Nanobody substitutions against Dictyostelium mgp4

The target is GTPase activating protein homolog 4 (mgp4) from Dictyostelium discoideum.

Target sequence: IPIEEIMFKQKSKFPNLDIPYILVLLVNLIKKLDNGMGMKTEGIFRIPGHTSEVNALKKLINEQGEYQFPPDLYSIHPIASLLKLWLREMPQPLIPNYVYDKSLECQSIEEFIVFFKFLPASNQKIITYLAGFLNELVQPDNVVTSKMNLDNVAMVFAPSFLRCDSQDMILANVDREKTLVKLIIEGYLKLS

Starting nanobody, numbered sequentially along the chain: EVQLVESGGGLVQPGGSLRLSCAASGFTFDDWAMGWFRQAPGQEREFVAYITWDSGETDYSDSAKGRFTISRDNAKNTVYLQMNSLKPEDTGVYFCAAAQDYWTRGDWYNYWGQGTQVTVSS

A model of the two together, with the target as the first chain:
Amino acid sequence: IPIEEIMFKQKSKFPNLDIPYILVLLVNLIKKLDNGMGMKTEGIFRIPGHTSEVNALKKLINEQGEYQFPPDLYSIHPIASLLKLWLREMPQPLIPNYVYDKSLECQSIEEFIVFFKFLPASNQKIITYLAGFLNELVQPDNVVTSKMNLDNVAMVFAPSFLRCDSQDMILANVDREKTLVKLIIEGYLKLS
Amino acid sequence: EVQLVESGGGLVQPGGSLRLSCAASGFTFDDWAMGWFRQAPGQEREFVAYITWDSGETDYSDSAKGRFTISRDNAKNTVYLQMNSLKPEDTGVYFCAAAQDYWTRGDWYNYWGQGTQVTVSS
Repeated sequence: IPIEEIMFKQKSKFPNLDIPYILVLLVNLIKKLDNGMGMKTEGIFRIPGHTSEVNALKKLINEQGEYQFPPDLYSIHPIASLLKLWLREMPQPLIPNYVYDKSLECQSIEEFIVFFKFLPASNQKIITYLAGFLNELVQPDNVVTSKMNLDNVAMVFAPSFLRCDSQDMILANVDREKTLVKLIIEGYLKLS
Repeated sequence: EVQLVESGGGLVQPGGSLRLSCAASGFTFDDWAMGWFRQAPGQEREFVAYITWDSGETDYSDSAKGRFTISRDNAKNTVYLQMNSLKPEDTGVYFCAAAQDYWTRGDWYNYWGQGTQVTVSS
């Protein structure tokens, strides 16, 4: 479903929330689970949650409308997998295809901002929210345990931010996509 | 150019075993998740198994779990599917696929092989 439709449908329950509730839910679960140590989980976002658990969690969230997470039912990995899955299932990627080539030319966050500020407002807010979360995730006190540094996180999240629609360019653009996501994470304060 | 070439298919009796191989070239194999999918005549392509990058985390469809084992040899740029206790419903074309991230949906996979036929019949 398009982001705009999601925001319209959630307005009655979450009138003050300017990004999709599911993103806030999943990020908060990651931060609160394991006695507040979810972001220190080894291999977070790299190790997959089991497919059956990811699908069960997705079904639960879709069916209940208001989401309650039983504290001992799911581990961090299914939640992390679902966050990436949700982003990839959007009809358009967070960085829309019409700026894909220009975004890969960026060598700094300032160059990215040139077109970022003309993206739909929802895209801007979601990118900023996720970049802030990922910046926190890659802080040294988390990385020492998680083993997921900035390079690792940018690599596994690139497909959640960008979508290459040219088969010939997928390999050529892998490192460029990673580099762009690193710029966004490192420079997230300048996005707002 | 990316190539994925499957081999090892054939005709086998019910209860038998086959080992499929998929040789990969044209990309940095260690950075990609690999999957196996199958397609029976008149059916949609369905997920069988995936294996993550060089960490080796795996998952399986319900029909494959317990009977099939996916593995990879990054030194040889090859992914394998060991299929044991084969049943007639396992018949179909088996495809190797590569993706930047893992999942069970085929539209997540960037590159595909041509497929190898597996026929389970008495």

All structures and effects described here are computed, not measured.

1. With the starting nanobody as the reference, what does W108Y in CDR3 do? Prediction: The substitution is computed to be unfavorable. W108 rests against L85 and R88 on a target helix, whereas the tyrosine cannot be placed reliably. Its hydroxyl may suit this spot poorly, but that is only an inference. The reference keeps W108.

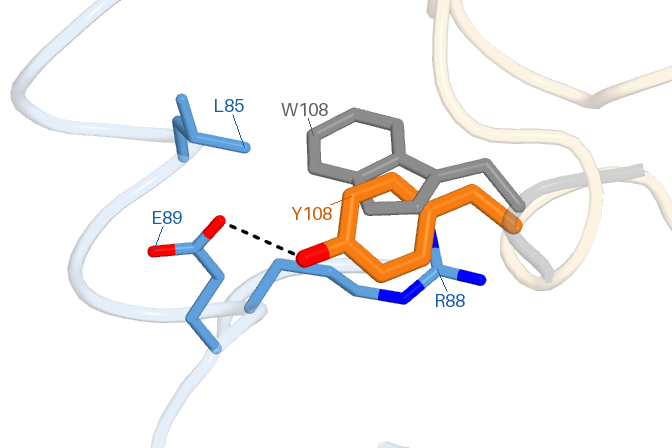
W108Y beside target L85, R88 and E89, with the old side chain gray, the new one orange and target residues blue. Each close-up shows one of several predicted models, with close polar atoms joined by dashes; a bond that most other predictions lack is treated as absent in the text.

2. How does Y102V, which puts a small branched side chain into CDR3, fare? Prediction: The candidate scores about level with the reference. Y102 lies against target P48 and hydrogen bonds to target S81, and the valine's position is uncertain. Giving up the tyrosine at little cost suggests that its hydrogen bond adds little overall. The substitution is not carried forward.

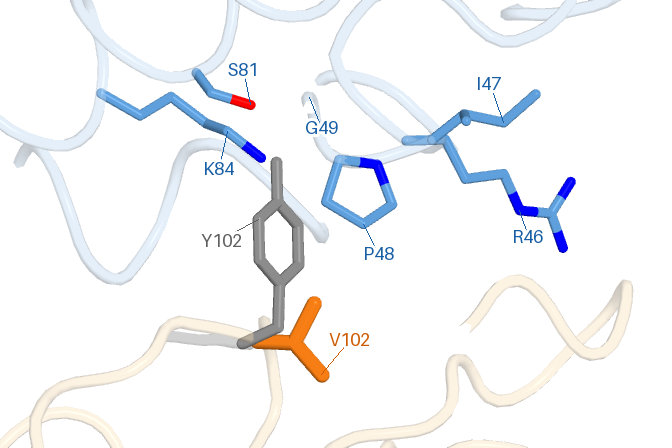
Y102V near target I47, P48, S81 and K84.

3. What follows when Y111Q trades a CDR3 ring for an amide? Prediction: The modelled interaction gets weaker. Y111 leans on target Q167 and I170, while no dependable placement emerges for glutamine. A broad ring probably covers the nonpolar I170 better than a flexible polar chain can. Y111 stays.

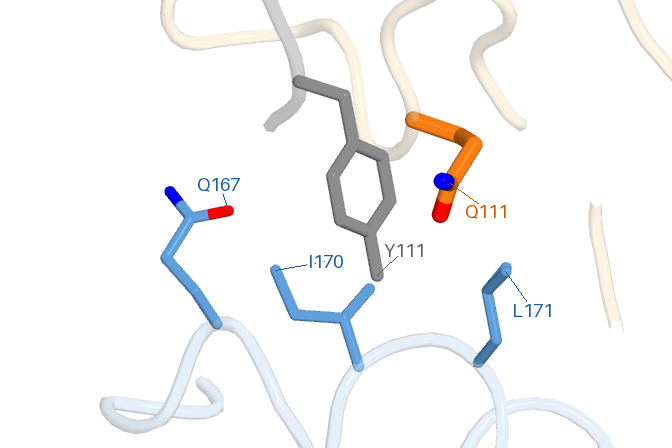
Y111Q with target Q167, I170 and L171.

4. What is the effect of W108F in CDR3? Prediction: It is expected to boost binding greatly. Where tryptophan meets target L85 and R88, phenylalanine sits against R88 and E89, and binder Y102 gains packing against target S81 and K84. A compact ring may let the loop settle more closely. Since tyrosine is disfavored here, the absence of a polar group seems to matter along with size. This candidate becomes the reference.

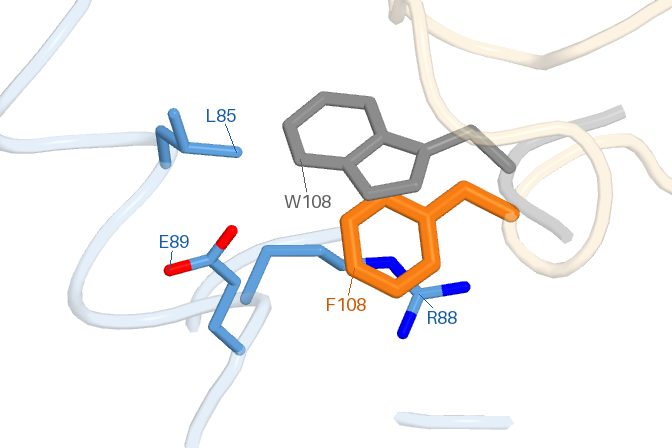
W108F with target L85, R88 and E89.

5. Does shortening a polar CDR3 side chain through N110S matter? Prediction: Computed binding is essentially unchanged. Both residues contact target I170 and hydrogen bond to target Q167 through their backbone, which may explain the tolerance. Elsewhere, binder D54 gains packing with target R46 and binder K65 hydrogen bonds to target H50, while binder V2 and Q100 lose touch with target L171 and P159, respectively. The reference retains N110.

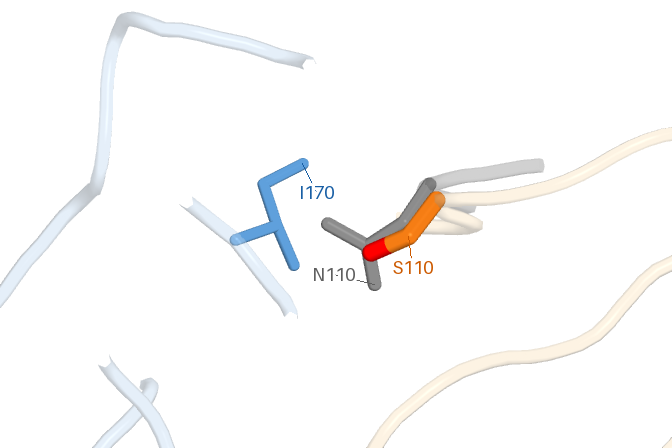
N110S next to target I170.

6. What happens when R105H replaces a positively charged CDR3 residue? Prediction: The calculation has no clear preference. R105 forms a salt bridge with target E89, whereas the shorter, mostly neutral histidine finds no lasting partner on the target. Binder W32 picks up a contact with target V174. That gain may offset the loss, or the salt bridge may simply be worth little. R105 remains.

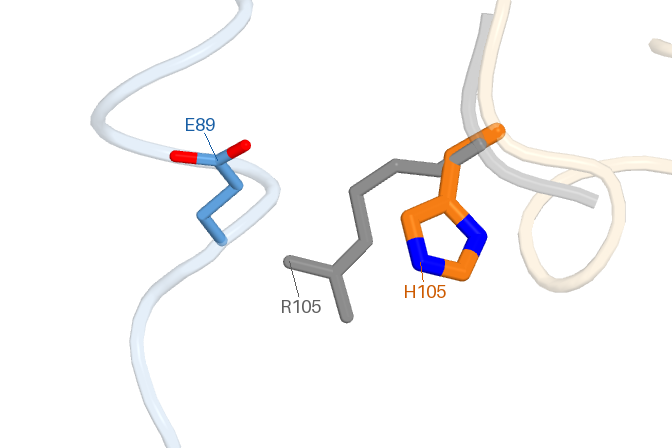
R105H next to target E89.

7. How does removing a hydroxyl from CDR3 with Y102F turn out? Prediction: The candidate scores above the reference. Y102 contacts target P48, S81 and K84, with a hydrogen bond to S81. Phenylalanine gives up that bond and nestles among target I47, P48 and K84. This partly nonpolar patch may not repay the cost of stripping water from a hydroxyl, a reading that also fits the tolerance of valine. Y102F joins W108F in the reference.

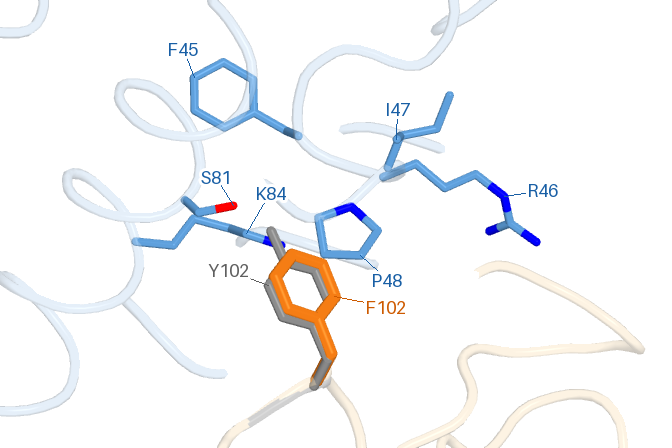
Y102F among target F45, R46, I47, P48, S81 and K84.

8. What does the smaller, more polar ring of W103H do in CDR3? Prediction: It is expected to diminish binding sharply. W103 spans K84, L85 and R88 on the target helix, but histidine reaches only L85. Binder F102 exchanges target K84 for R46, binder V2 and W32 lose target L171, and binder W32 and Q100 gain target V174. Histidine may offer too little nonpolar surface for this part of the helix. The candidate is set aside.

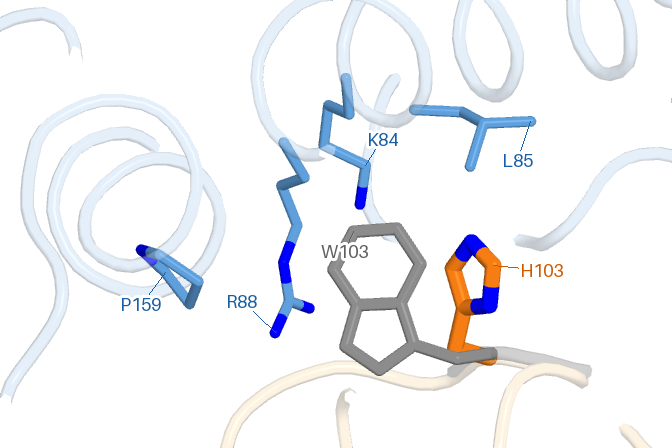
W103H with target K84, L85, R88 and P159.

9. How does a neutral, flexible side chain do at the same position, in W103Q? Prediction: The substitution is strongly disfavored by the calculation. Glutamine only grazes target L85 and R88, where tryptophan lies across both and K84. The backbone of binder F108 gains a hydrogen bond to target R88, but binder V2, W53 and Y111 lose their respective contacts with target L171, V156 and I170. Losing the aromatic face plausibly loosens the wider interface. The reference is unchanged.

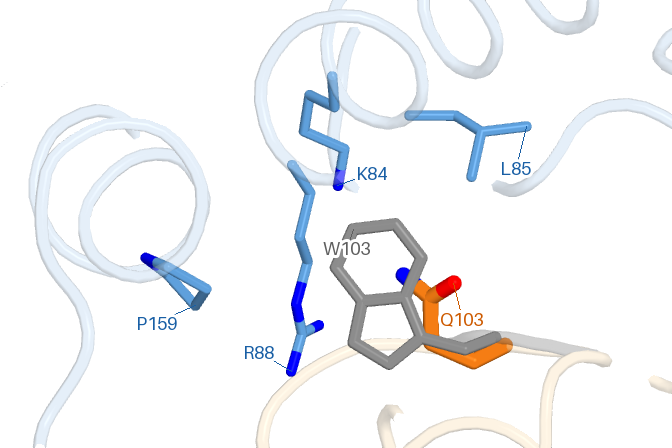
W103Q with target K84, L85, R88 and P159.

10. What results from W103E, which puts a negative charge near target K84 and R88? Prediction: The modelled interaction gets much weaker. Glutamate lies along target R88 and forms a salt bridge with it, but lacks tryptophan's contacts with K84 and L85. Among other shifts, the backbone of binder F108 hydrogen bonds to target R88, and binder E57 loses target I47. Pairing charges apparently cannot make up for a largely nonpolar ring here. The substitution is dropped.

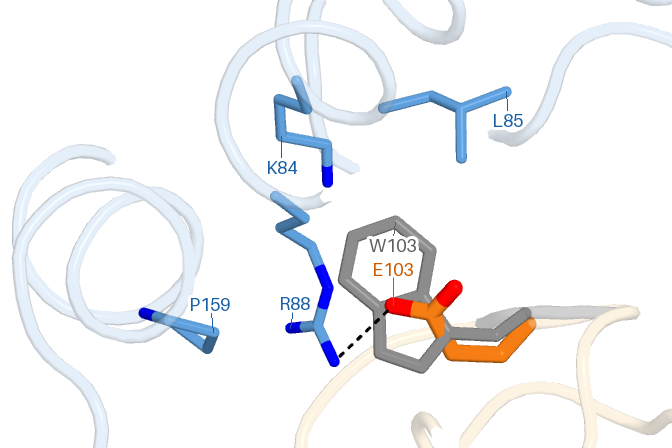
W103E with target K84, L85, R88 and P159.

11. Where does W103Y, with its phenol ring, rank? Prediction: It scores slightly above the reference. Of tryptophan's target partners K84, L85 and R88, tyrosine keeps only R88, so the contacts do not explain the small gain. Taken together, the variants suggest that this position prefers a sizeable aromatic ring to a smaller polar side chain. W103Y enters the reference alongside Y102F and W108F.

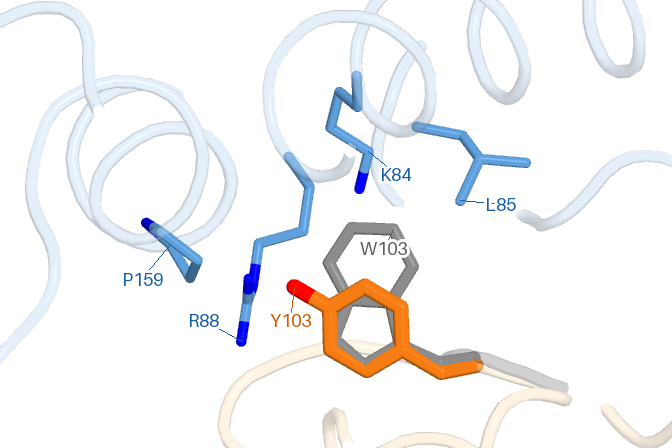
W103Y with target K84, L85, R88 and P159.

12. In CDR2, what comes of exchanging an acid for a ring through E57Y? Prediction: The substitution is computed to be roughly neutral. Tyrosine touches the same target loop residues as glutamate, I47 and P48. Binder D31 gains a contact with target M155, while binder D54 loses its salt bridge to target R46. The ring appears to bring no net benefit, and E57 is kept.

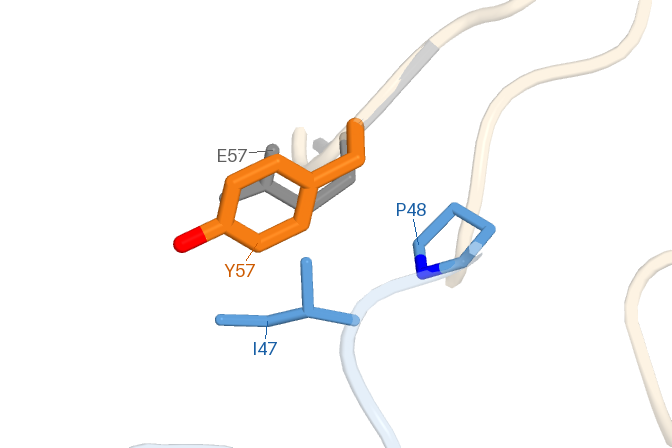
E57Y beside target I47 and P48.

13. How does the branched, nonpolar side chain of E57I compare? Prediction: Modelled binding stays about the same. Isoleucine keeps glutamate's contact with target P48 but not with I47, and binder R105 comes near the similarly charged target K58. With acidic, aromatic and aliphatic residues faring alike, position 57 seems undemanding. The reference stands.

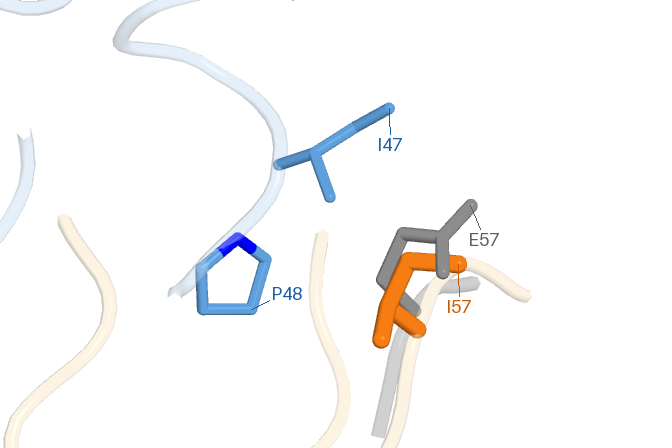
E57I beside target I47 and P48.

14. What does lengthening a CDR2 acid with D54E do? Prediction: The candidate scores on a par with the reference. Either acid forms a salt bridge with target R46, whose flexible side chain can probably accommodate the extra length. Binder D31 also gains a contact with target M155, without evident benefit. D54 is retained.

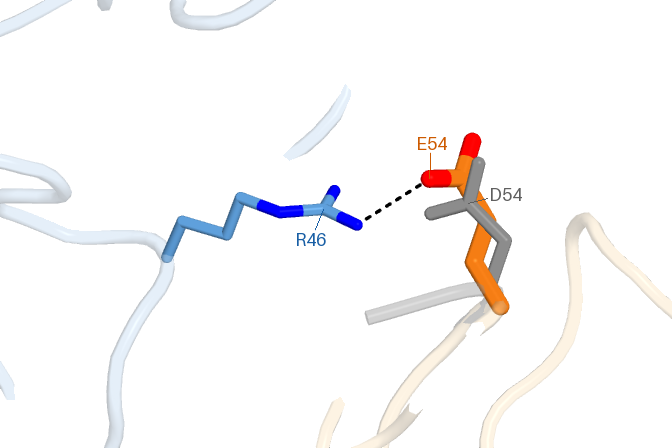
D54E next to target R46.

The best design overall is candidate 11, which carries Y102F, W103Y and W108F and is predicted to bind far better than the starting nanobody.

Final sequence: EVQLVESGGGLVQPGGSLRLSCAASGFTFDDWAMGWFRQAPGQEREFVAYITWDSGETDYSDSAKGRFTISRDNAKNTVYLQMNSLKPEDTGVYFCAAAQDFYTRGDFYNYWGQGTQVTVSS

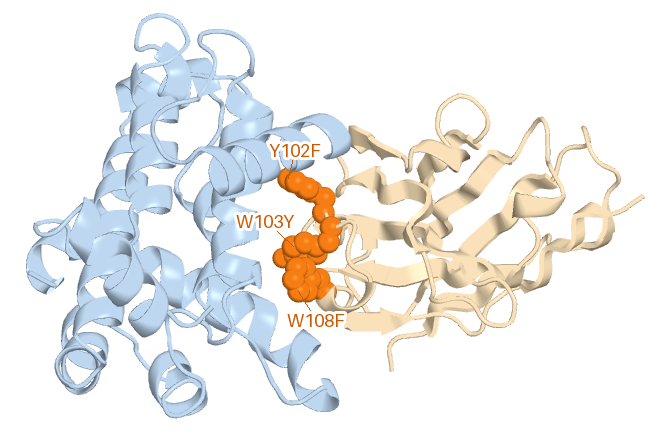
The final complex, with the target pale blue, the binder pale orange and the side chains from Y102F, W103Y and W108F as orange spheres.

The predictions favor a binder that presents aromatic CDR3 side chains to the target's S81 to E89 helical stretch and the loop around P48. Phenylalanine at binder position 108, against target R88 and E89, gives the largest gain. Phenylalanine is also preferred at 102, where it meets target P48, S81 and K84 in the confidently modelled final interface. Position 103 calls for a large ring beside target R88, with tyrosine slightly ahead of tryptophan, and 111 favors tyrosine over glutamine against target I170.

Binder positions 54, 57, 105 and 110 tolerate the alternatives tried, although only acids are compared at 54. The calculations argue against tyrosine at 108, glutamine at 111 and, most strongly, histidine, glutamine or glutamate at 103, even where the exchange creates a salt bridge.